The starting design was a nanobody directed at acetoacetate decarboxylase from Actinomycetes. It sat with its CDR3 against a largely hydrophobic sheet and its CDR1, CDR2 and framework gathered around a nearby helix.

Target sequence: MAVETGDGAARTHLVLGQEIRMPVRIRTAHAFMASYLVPVAAAQRLIDYSGLRVLGLPGGRAMCTMVFVEYVDGDLGPYHEFGVSFMVRHHTATGGGTLADLRGLLGGSAGVFIHRLPVDGEFTLAAGRGIWGFPKELADFDVTHHGVRRGALRQNGALIAELTVRPGLPTPLRRGAGASFDAYSHIDGVTRCTRWEMAPTGMRARPGGAELVLGDHPWAAELASLGLPRRAVSASTVERLAMVFEDAVVV

Starting nanobody: QVQLQESGGGLVQAGDSLRLSCAASGRIFSDTLLGWFRQAPGKEREFVAASLWSDVAPDSVKGRFTISRNNAKNTVYLQMNSLKPEDTAVYYCVALNLFAFVFFQPFKKFSYWGQGTQVTVSS

A model of the two together, with the target as the first chain:
Amino acid sequence: MAVETGDGAARTHLVLGQEIRMPVRIRTAHAFMASYLVPVAAAQRLIDYSGLRVLGLPGGRAMCTMVFVEYVDGDLGPYHEFGVSFMVRHHTATGGGTLADLRGLLGGSAGVFIHRLPVDGEFTLAAGRGIWGFPKELADFDVTHHGVRRGALRQNGALIAELTVRPGLPTPLRRGAGASFDAYSHIDGVTRCTRWEMAPTGMRARPGGAELVLGDHPWAAELASLGLPRRAVSASTVERLAMVFEDAVVV
Amino acid sequence: QVQLQESGGGLVQAGDSLRLSCAASGRIFSDTLLGWFRQAPGKEREFVAASLWSDVAPDSVKGRFTISRNNAKNTVYLQMNSLKPEDTAVYYCVALNLFAFVFFQPFKKFSYWGQGTQVTVSS
């Protein structure tokens, strides 16, 4: 059982009888993802329950990102994860509009709201929900993290989504350089903010390069309702991802 | 890592036009968010213009300043018309590759800033 507090110093959470020290460290993970531009209104309707505002890009567009992650070595053990996320304004932001949103992006204040986060492990399900309020649910994974990346997500035998990503060109990211951002989550009427720190190695990116197939499942219908374009605006692959997750703060 | 270098600043008279250029050391794609900020002596840094598929600018410069980009040349421009003494400032170019790093927000560490170029408008 995890305890929620505002004190971020070396804390522990009890998860299924096991103590987990904060911050949680992931030493090795693999990831691939695709980002789509969707109407702001569709994205906002989908995440309105969060109390957050979707970040608006020119032309009334919002960024929706789908990612497959394979956790290989870390404090939560190995597991697979799929994420559906949206760029959002910082929870303290006042005012709006495209001008303010682009200024916020250039200034580094934008965050990411995690709408769906299925996993295939009971421990990480309990940890994610208990420590950070991440909306983890169980699902089944069939994933390849080499060559052309492919992930298929199923629940109770029904396909939810299948994402195929072709690697692009190496990115000019600094080697070993970390990035940090605010990740938002929502469970049971409470929105939380968690600082994520990530250090990718071997990242490649390209315009397009993704194929998405949606199955016959309520989550697939939900994704379809976003008005997803046929072509992803970008796709990325990461050979090795290290991560640090701090305690969450209620917002 | 993208490096940015501004050029084209200088001393001009009120009513003149000036074109700033910003050369990027890395590739600029259609999904690269590009912008200009300025900072006058003793004032806070001020947003001037941004470009991502369409251009935006605050009312204080709208109609007078135009951002443009040539992605093939890895260059962004700021055309400044009808210059006023209050436009006197150091002008900074900024870039963010928005879509290559979406999963790894916030992008504060991935915004790249130039060294700045001085624009002085005399009355």
């Amino acid at each position: 059982m995890a305890v929620e507090t505002g004190d971020g110093a070396a804390r522990t959470h009890l998860v299924l009888g096991q103590e987990i020290r904060m911050p949680v460290r992931i030493r090795t993970a693999h990831a691939f993802m695709a980002s789509y531009l969707v109407p702001v209104a569709a994205a906002q309707r989908l995440i309105d329950y969060s109390g957050l505002r979707v970040l608006g890009l020119p032309g009334g567009r919002a960024m929706c990102t789908m990612v497959f992650v394979e956790y290989v070595d870390g404090d939560l053990g190995p597991y697979h994860e799929f994420g559906v996320s949206f760029m959002v304004r910082h929870h303290t932001a006042t005012g709006g509009g495209t001008l303010a949103d682009l200024r916020g992006l250039l200034g580094g204040s934008a965050g990411v709201f995690i709408h769906r986060l299925p996993v295939d492990g009971e421990f990480t399900l309990a940890a994610g929900r208990g420590i950070w309020g991440f909306p983890k649910e169980l699902a089944d994974f069939d994933v390849t993290h080499h060559g052309v990346r492919r992930g298929a997500l199923r629940q109770n035998g029904a396909l939810i989504a299948e994402l195929t990503v072709r690697p692009g060109l190496p990115t000019p990211l600094r080697r070993g350089a970390g990035a940090s951002f605010d990740a938002y989550s929502h469970i049971d009427g409470v929105t939380r903010c968690t600082r994520w720190e990530m250090a990718p190695t071997g990242m490649r990116a390209r315009p397009g390069g993704a194929e998405l197939v949606l199955g016959d499942h309520p989550w697939a219908a939900e994704l379809a309702s976003l008005g997803l374009p046929r072509r992803a605006v970008s796709a990325s692959t990461v050979e090795r991802l290290a991560m640090v997750f701090e305690d969450a703060v209620v917002v | 890592q993208v490096q940015l270098q501004e050029s084209g600043g200088g001393l001009v008279q009120a009513g003149d036009s000036l074109r700033l250029s910003c050369a990027a050391s890395g590739r600029i794609f259609s999904d690269t968010l590009l912008g200009w900020f300025r900072q006058a002596p003793g004032k806070e840094r001020e947003f001037v213009a941004a470009s991502l598929w369409s251009d935006v600018a605050p009312d204080s410069v709208k109609g007078r300043f135009t951002i443009s980009r040539n992605n093939a040349k890895n260059t962004v421009y700021l055309q400044m018309n009808s210059l006023k003494p209050e436009d006197t400032a150091v002008y900074y170019c900024v870039a963010l590759n928005l879509f290559a790093f979406v999963f790894f927000q916030p992008f504060k560490k991935f915004s790249y800033w130039g060294q700045g170029t001085q624009v002085t408008v005399s009355s």

Every structure and binding outcome here came from computation, and none from experiment. Numbering is sequential along each chain and follows no antibody scheme.

The binder's Leu33, Phe37, Phe47, Ala50, Val94 and Leu96 covered the helix, which presented target Leu99, Leu102, Leu105 and Leu106. Binder Trp53 lay against target Leu37, Leu57 and Pro58. In CDR3, Phe103 and Phe104 reached a patch that included the target's Met33, Val67, Trp196, Met198 and Leu241.

Note re V56Y and Y112F: together they improved predicted affinity for the target. Binder Val56 had only grazed target Thr98, Leu99 and Leu102. Tyrosine settled against these and target Pro58, plausibly because its ring spanned a gap that valine could not. Binder position 112 gave up a faint contact with target Arg174. The contacts pointed to Tyr56, although it was not tested alone. Both mutations were carried forward.

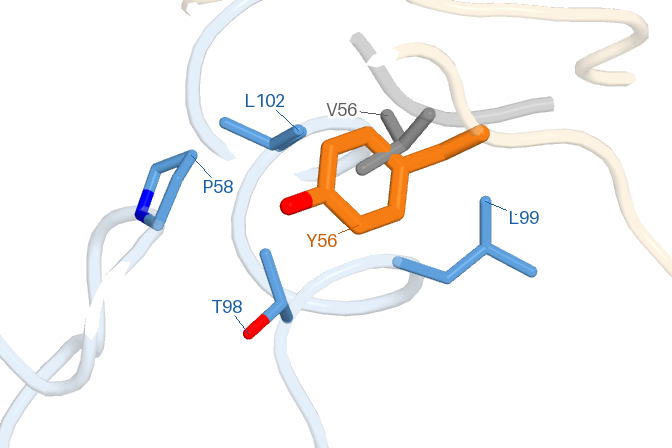
V56Y beside target Pro58, Thr98, Leu99 and Leu102, with the old side chain in gray, the new one in orange and target residues in blue. Dashes in these pictures mark polar contacts in a single prediction; a bond that most other predictions lack is treated as absent in the text.

Annotation for the binder: L52D, Y56F and F101L made it bind far worse, by prediction, than the best design so far. The variant could not be placed reliably, so there were no new contacts to read. Binder Leu52 had rested on target Pro58, and burying a charged aspartate there may have been costly. That could not be separated from removing the Tyr56 hydroxyl or the Phe101 ring, which had touched target Leu173 and Met203. The variant was dropped.

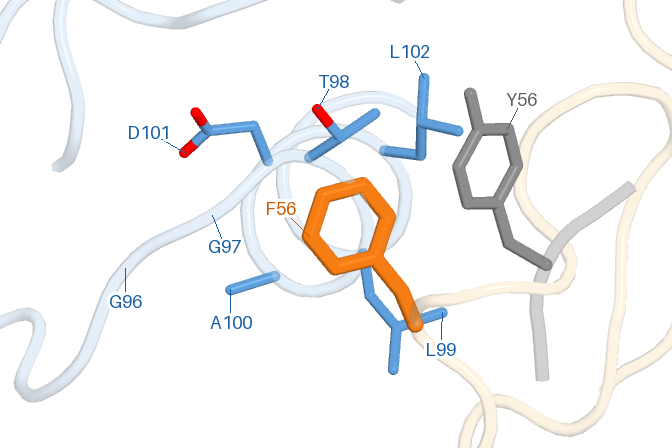
Y56F, with the variant laid onto the earlier design's pose, near target Thr98, Leu99 and Leu102.

Scored V102N, F107A and K109G. Verdict: a predicted gain. Binder Val102 had leaned on target Ser35 and Met63. Asparagine instead hydrogen-bonded to target Ser35, Ser234 and Ser236, suggesting that an amide suited this polar spot in an oily sheet. Binder Ala107 met target Phe181, whereas the larger phenylalanine had only brushed the surface. Gly109 traded the lysine's contacts with target Gly178 and Ala179 for a backbone hydrogen bond to target Arg174. All three mutations were kept.

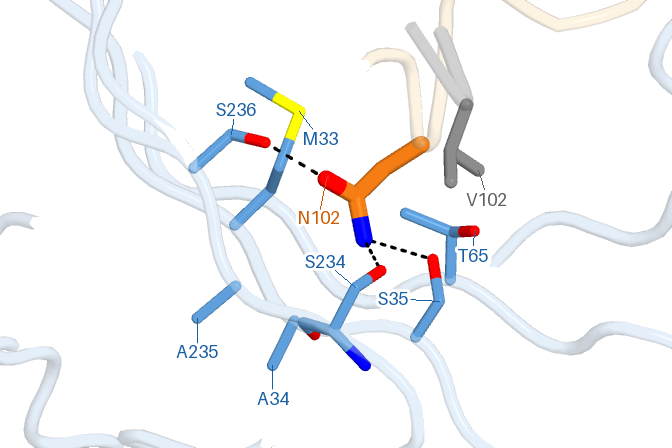
V102N among target Met33, Ser35, Thr65, Ser234 and Ser236.

Note re L33F and F99G: the pair weakened predicted affinity. Binder Phe99 had lain against target Arg206 and Pro207, which glycine scarcely reached. Phe33 kept target Leu102 and added Pro58 but left Leu105 and Leu106. The pose shifted, and the binder's framework lost touch with target Arg103. Extra bulk at the helix or a looser CDR3 could each have contributed, and neither mutation was kept.

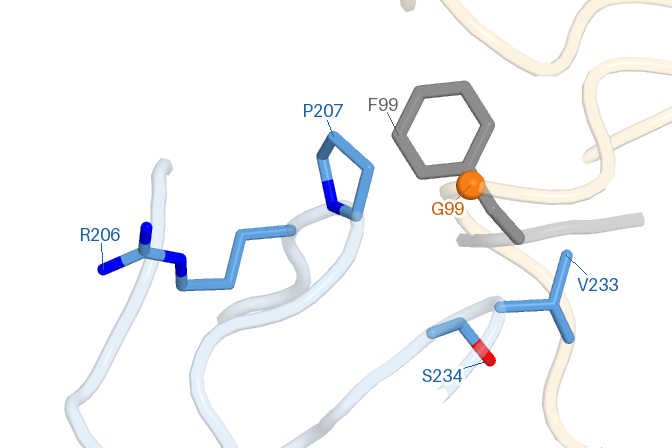
F99G beside target Arg206, Pro207, Val233 and Ser234.

Annotation for the binder: L33V and S111I made it bind better in the model. Binder Ser111 had hydrogen-bonded to the backbone of target Leu106. Isoleucine made nonpolar contact with that leucine, while its own backbone bonded to target Arg174. The shorter Val33 kept only target Leu106, but binder Leu52 now reached target Leu102. Better enclosure of Leu106 and firmer backbone pairing may have outweighed the lost contacts. This became the best design so far.

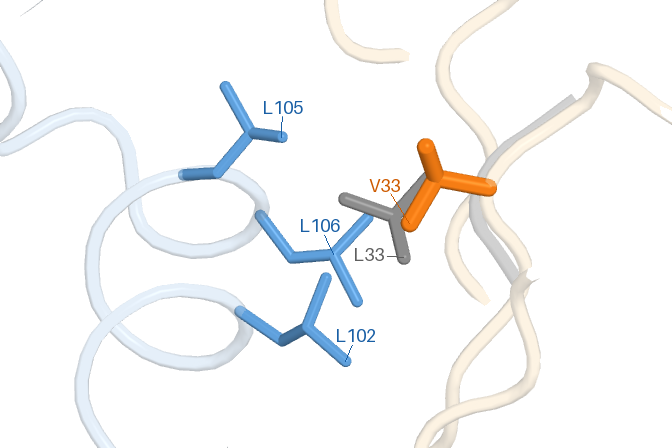
L33V facing target Leu102, Leu105 and Leu106.

Scored F101I and F112Y. Verdict: a computed gain. By this stage binder Phe101 only skimmed target Ser236. Isoleucine tucked against target Met63 and Met87, whose flexible side chains can mould around a branched aliphatic group, and binder Phe103 gained target Ser85 and Ile114. Position 112, restored to tyrosine, touched target Arg174 with either ring. Ile101 was therefore the likelier contributor, though unproven, and both mutations went forward.

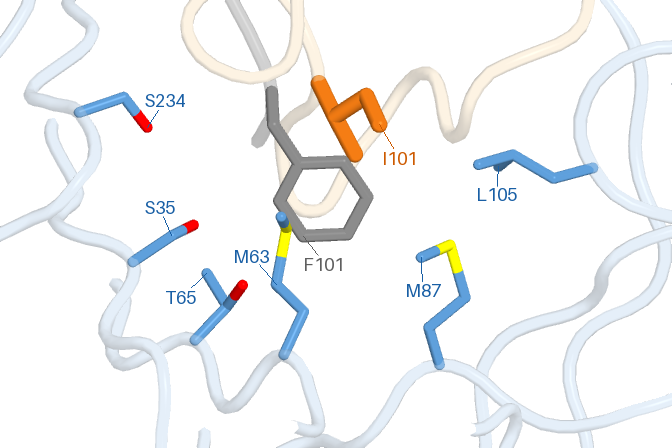
F101I near target Ser35, Met63, Thr65, Met87 and Leu105.

Note re V94L, L96V and G109S: these sharply weakened predicted affinity. Binder Val94 and Leu96 had held target Leu106 and Leu105, respectively, but their replacements only grazed target Leu102. Ser109 lost the backbone pairing with target Arg174, and binder Val33, Phe37 and Phe47 also lost helix contacts. The helix may have needed exact side-chain shapes, or the loop a backbone geometry easiest for glycine. The variant was set aside.

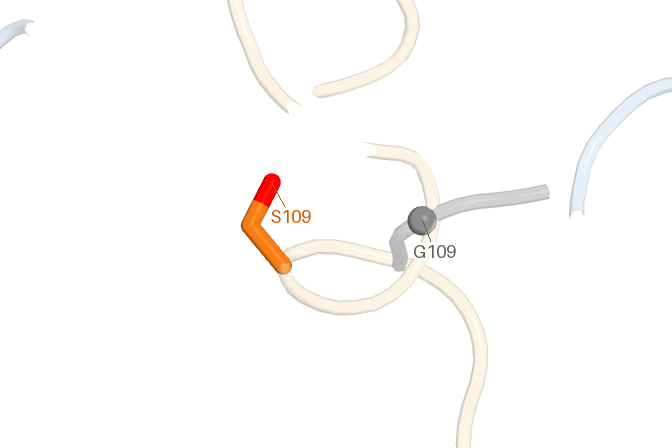
G109S, with the old binder laid onto the new pose and no target residue close enough to draw.

Annotation for the binder: V94I, F99P and A100M made its modelled binding far worse. The local contacts did not explain so large a loss. Ile94 still met target Leu106, Pro99 kept target Pro207, and Met100 reached target Thr171, Ala205 and Arg206. Farther away, however, binder Val33, Phe47 and Ala50 lost helix contacts, so a reshaped CDR3 may have disturbed the rest of the interface. The best design so far stood.

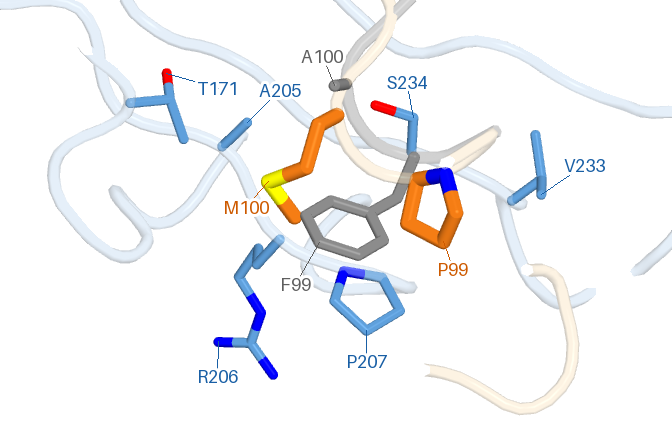
F99P and A100M near target Thr171, Ala205, Arg206, Pro207 and Ser234.

Scored L96I and F104V. Verdict: a predicted loss. Binder Phe104 had filled a broad hydrophobic pocket. Valine retained target Met33, Met198 and Leu241 and touched Pro200, but no longer reached Ala31, Val67, Val69 or Met243, probably leaving space unfilled. Binder Ile96, branched closer to the backbone than leucine, lost target Leu105. Neither mutation was retained.

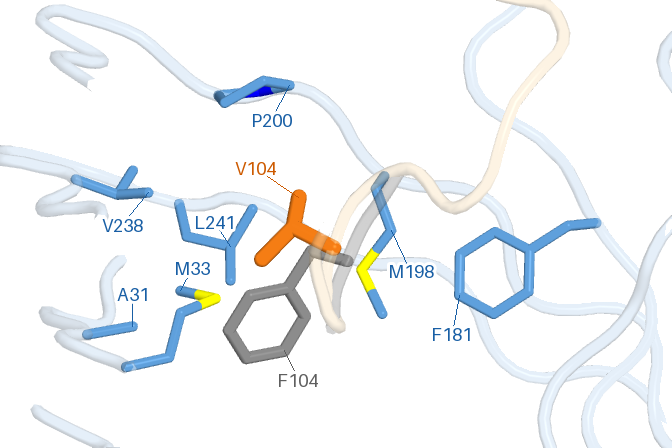
F104V among target Ala31, Met33, Met198, Pro200 and Leu241.

Note re F99A and F104V: this pairing lowered expected affinity. Binder Val104 again reached only part of the pocket. Ala99 made a backbone hydrogen bond to target Ser234 but gave up the ring's contacts with target Ala205, Arg206 and Pro207. The repeated loss cast suspicion on F104V, although a second mutation accompanied it each time. The variant was discarded.

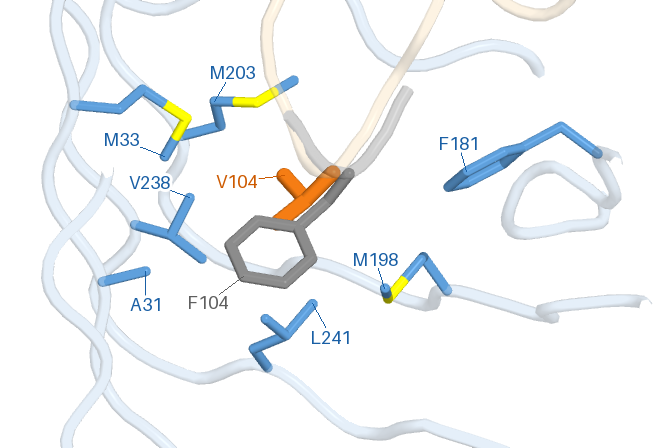
F104V with target Met33, Phe181, Met198, Met203 and Leu241.

Annotation for the binder: F103L and F110S were predicted to make it bind worse. Binder Phe103 had touched target Thr65, Val67, Ser85, Ile114 and Trp196, whereas leucine met just Val67 and Val112. Ser110 found no steady partner where phenylalanine had covered target Leu173 and Met203, and neighbouring Gly109 lost its bond to target Arg174. Both mutations probably reduced the buried nonpolar surface, and both were dropped.

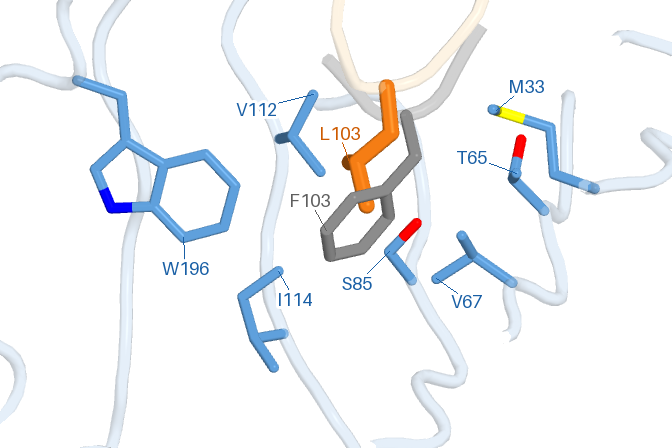
F103L among target Thr65, Val67, Ser85, Val112, Ile114 and Trp196.

Scored L96N and P106T. Verdict: a loss in modelled binding. The polar Asn96 hardly engaged target Leu105, the former partner of binder Leu96. Binder Pro106 had sat against target Val112 and Phe181, while threonine turned to target Met87, Ala110 and Gly111. Binder Ile101 also left its methionine partners, hinting that the rigid proline had helped to organize the loop. Nothing was carried forward.

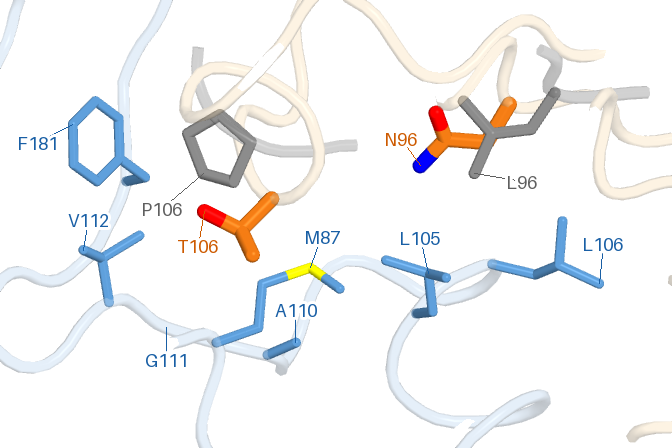
P106T and L96N near target Met87, Leu105, Leu106, Val112 and Phe181.

Note re N102Y, G109F and I111L: they greatly weakened computed affinity. Binder Asn102 had rested on target Met33; tyrosine lay against target Leu37, Met63 and Val233 and bonded to Ser35 and Ser234 through its backbone. Phe109 found new contacts, including target Met198, and Leu111 kept target Leu106, but both positions lost their backbone bonds to target Arg174. The pose shifted, suggesting that the added rings did not fit the earlier arrangement. The variant was not kept.

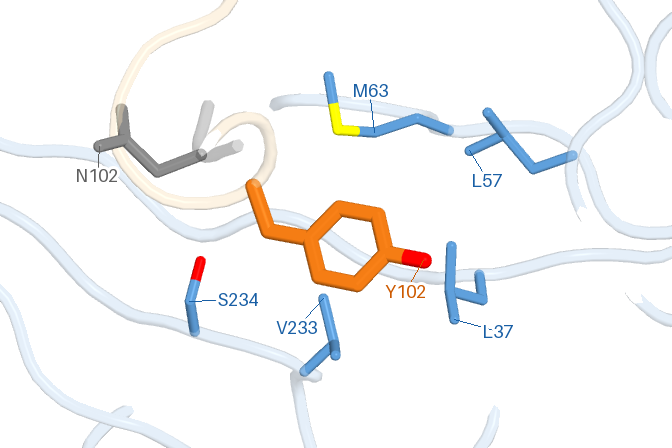
N102Y, with the old binder laid onto the new pose, near target Leu37, Leu57, Met63, Val233 and Ser234.

Annotation for the binder: G35S and Y56S made its predicted binding far worse. Neither serine held a steady target contact. Binder Tyr56 had bridged target Pro58, Thr98 and Leu102, and Gly35 had lain just within reach of target Leu106. The pose moved, and binder Val33 and Phe37 came away from that leucine. Losing the ring, crowding the space left by glycine, or both could have unseated the binder. These mutations were also dropped.

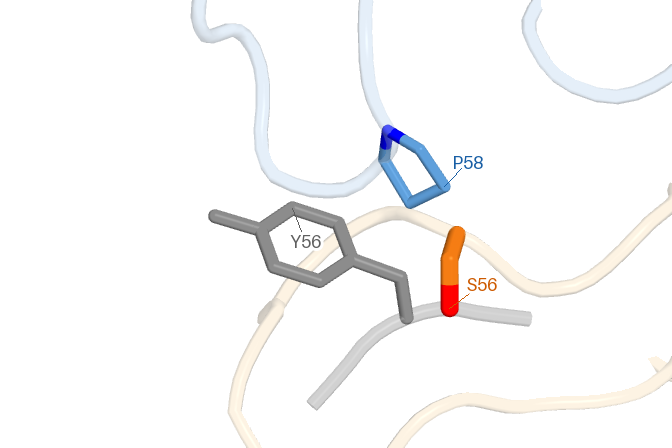
Y56S, with the old binder laid onto the new pose, near target Pro58.

The best design overall was the variant that introduced F101I and F112Y. Relative to the start it carried L33V, V56Y, F101I, V102N, F107A, K109G and S111I. It was predicted to bind far better than the starting nanobody, with a confidently modelled interface.

Final nanobody: QVQLQESGGGLVQAGDSLRLSCAASGRIFSDTVLGWFRQAPGKEREFVAASLWSDYAPDSVKGRFTISRNNAKNTVYLQMNSLKPEDTAVYYCVALNLFAINFFQPAKGFIYWGQGTQVTVSS

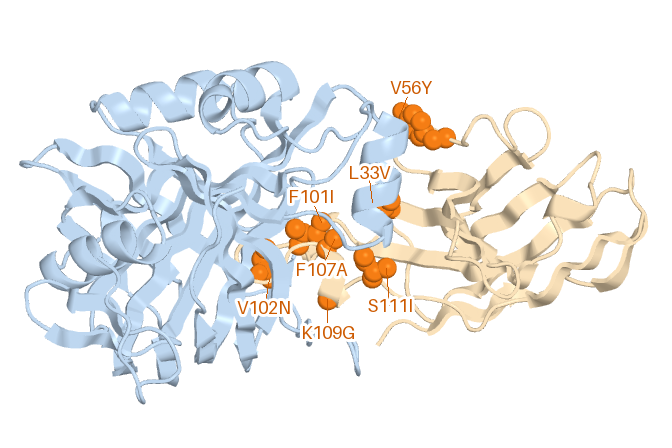
The whole final complex, with the target in pale blue, the binder in pale orange and side chains that differ from the start as orange spheres.

The predictions favored a binder that held the target's helix and sheet at once, though each preference was inferred from mutations made in groups. At the leucine-rich helix they favored closely fitted aliphatic side chains at binder positions 33, 94, 96 and 111, supported by Phe37, Phe47 and Tyr56. On the sheet and adjoining loops they favored phenylalanine at binder positions 99, 103, 104 and 110, isoleucine at 101 against the target's methionines, and a compact polar asparagine at 102, although its early hydrogen bonds did not persist in the final model. The binder's Pro106, Ala107 and Gly109 suited the loop, with the backbones of 109 and 111 bonding to target Arg174. The predictions went against variants that shrank the binder's aromatic anchors, put polar residues at 52 or 96, or added bulk at 35, 94, 102 or 109. Even conservative swaps of Val94 or Leu96 appeared only in variants expected to bind worse.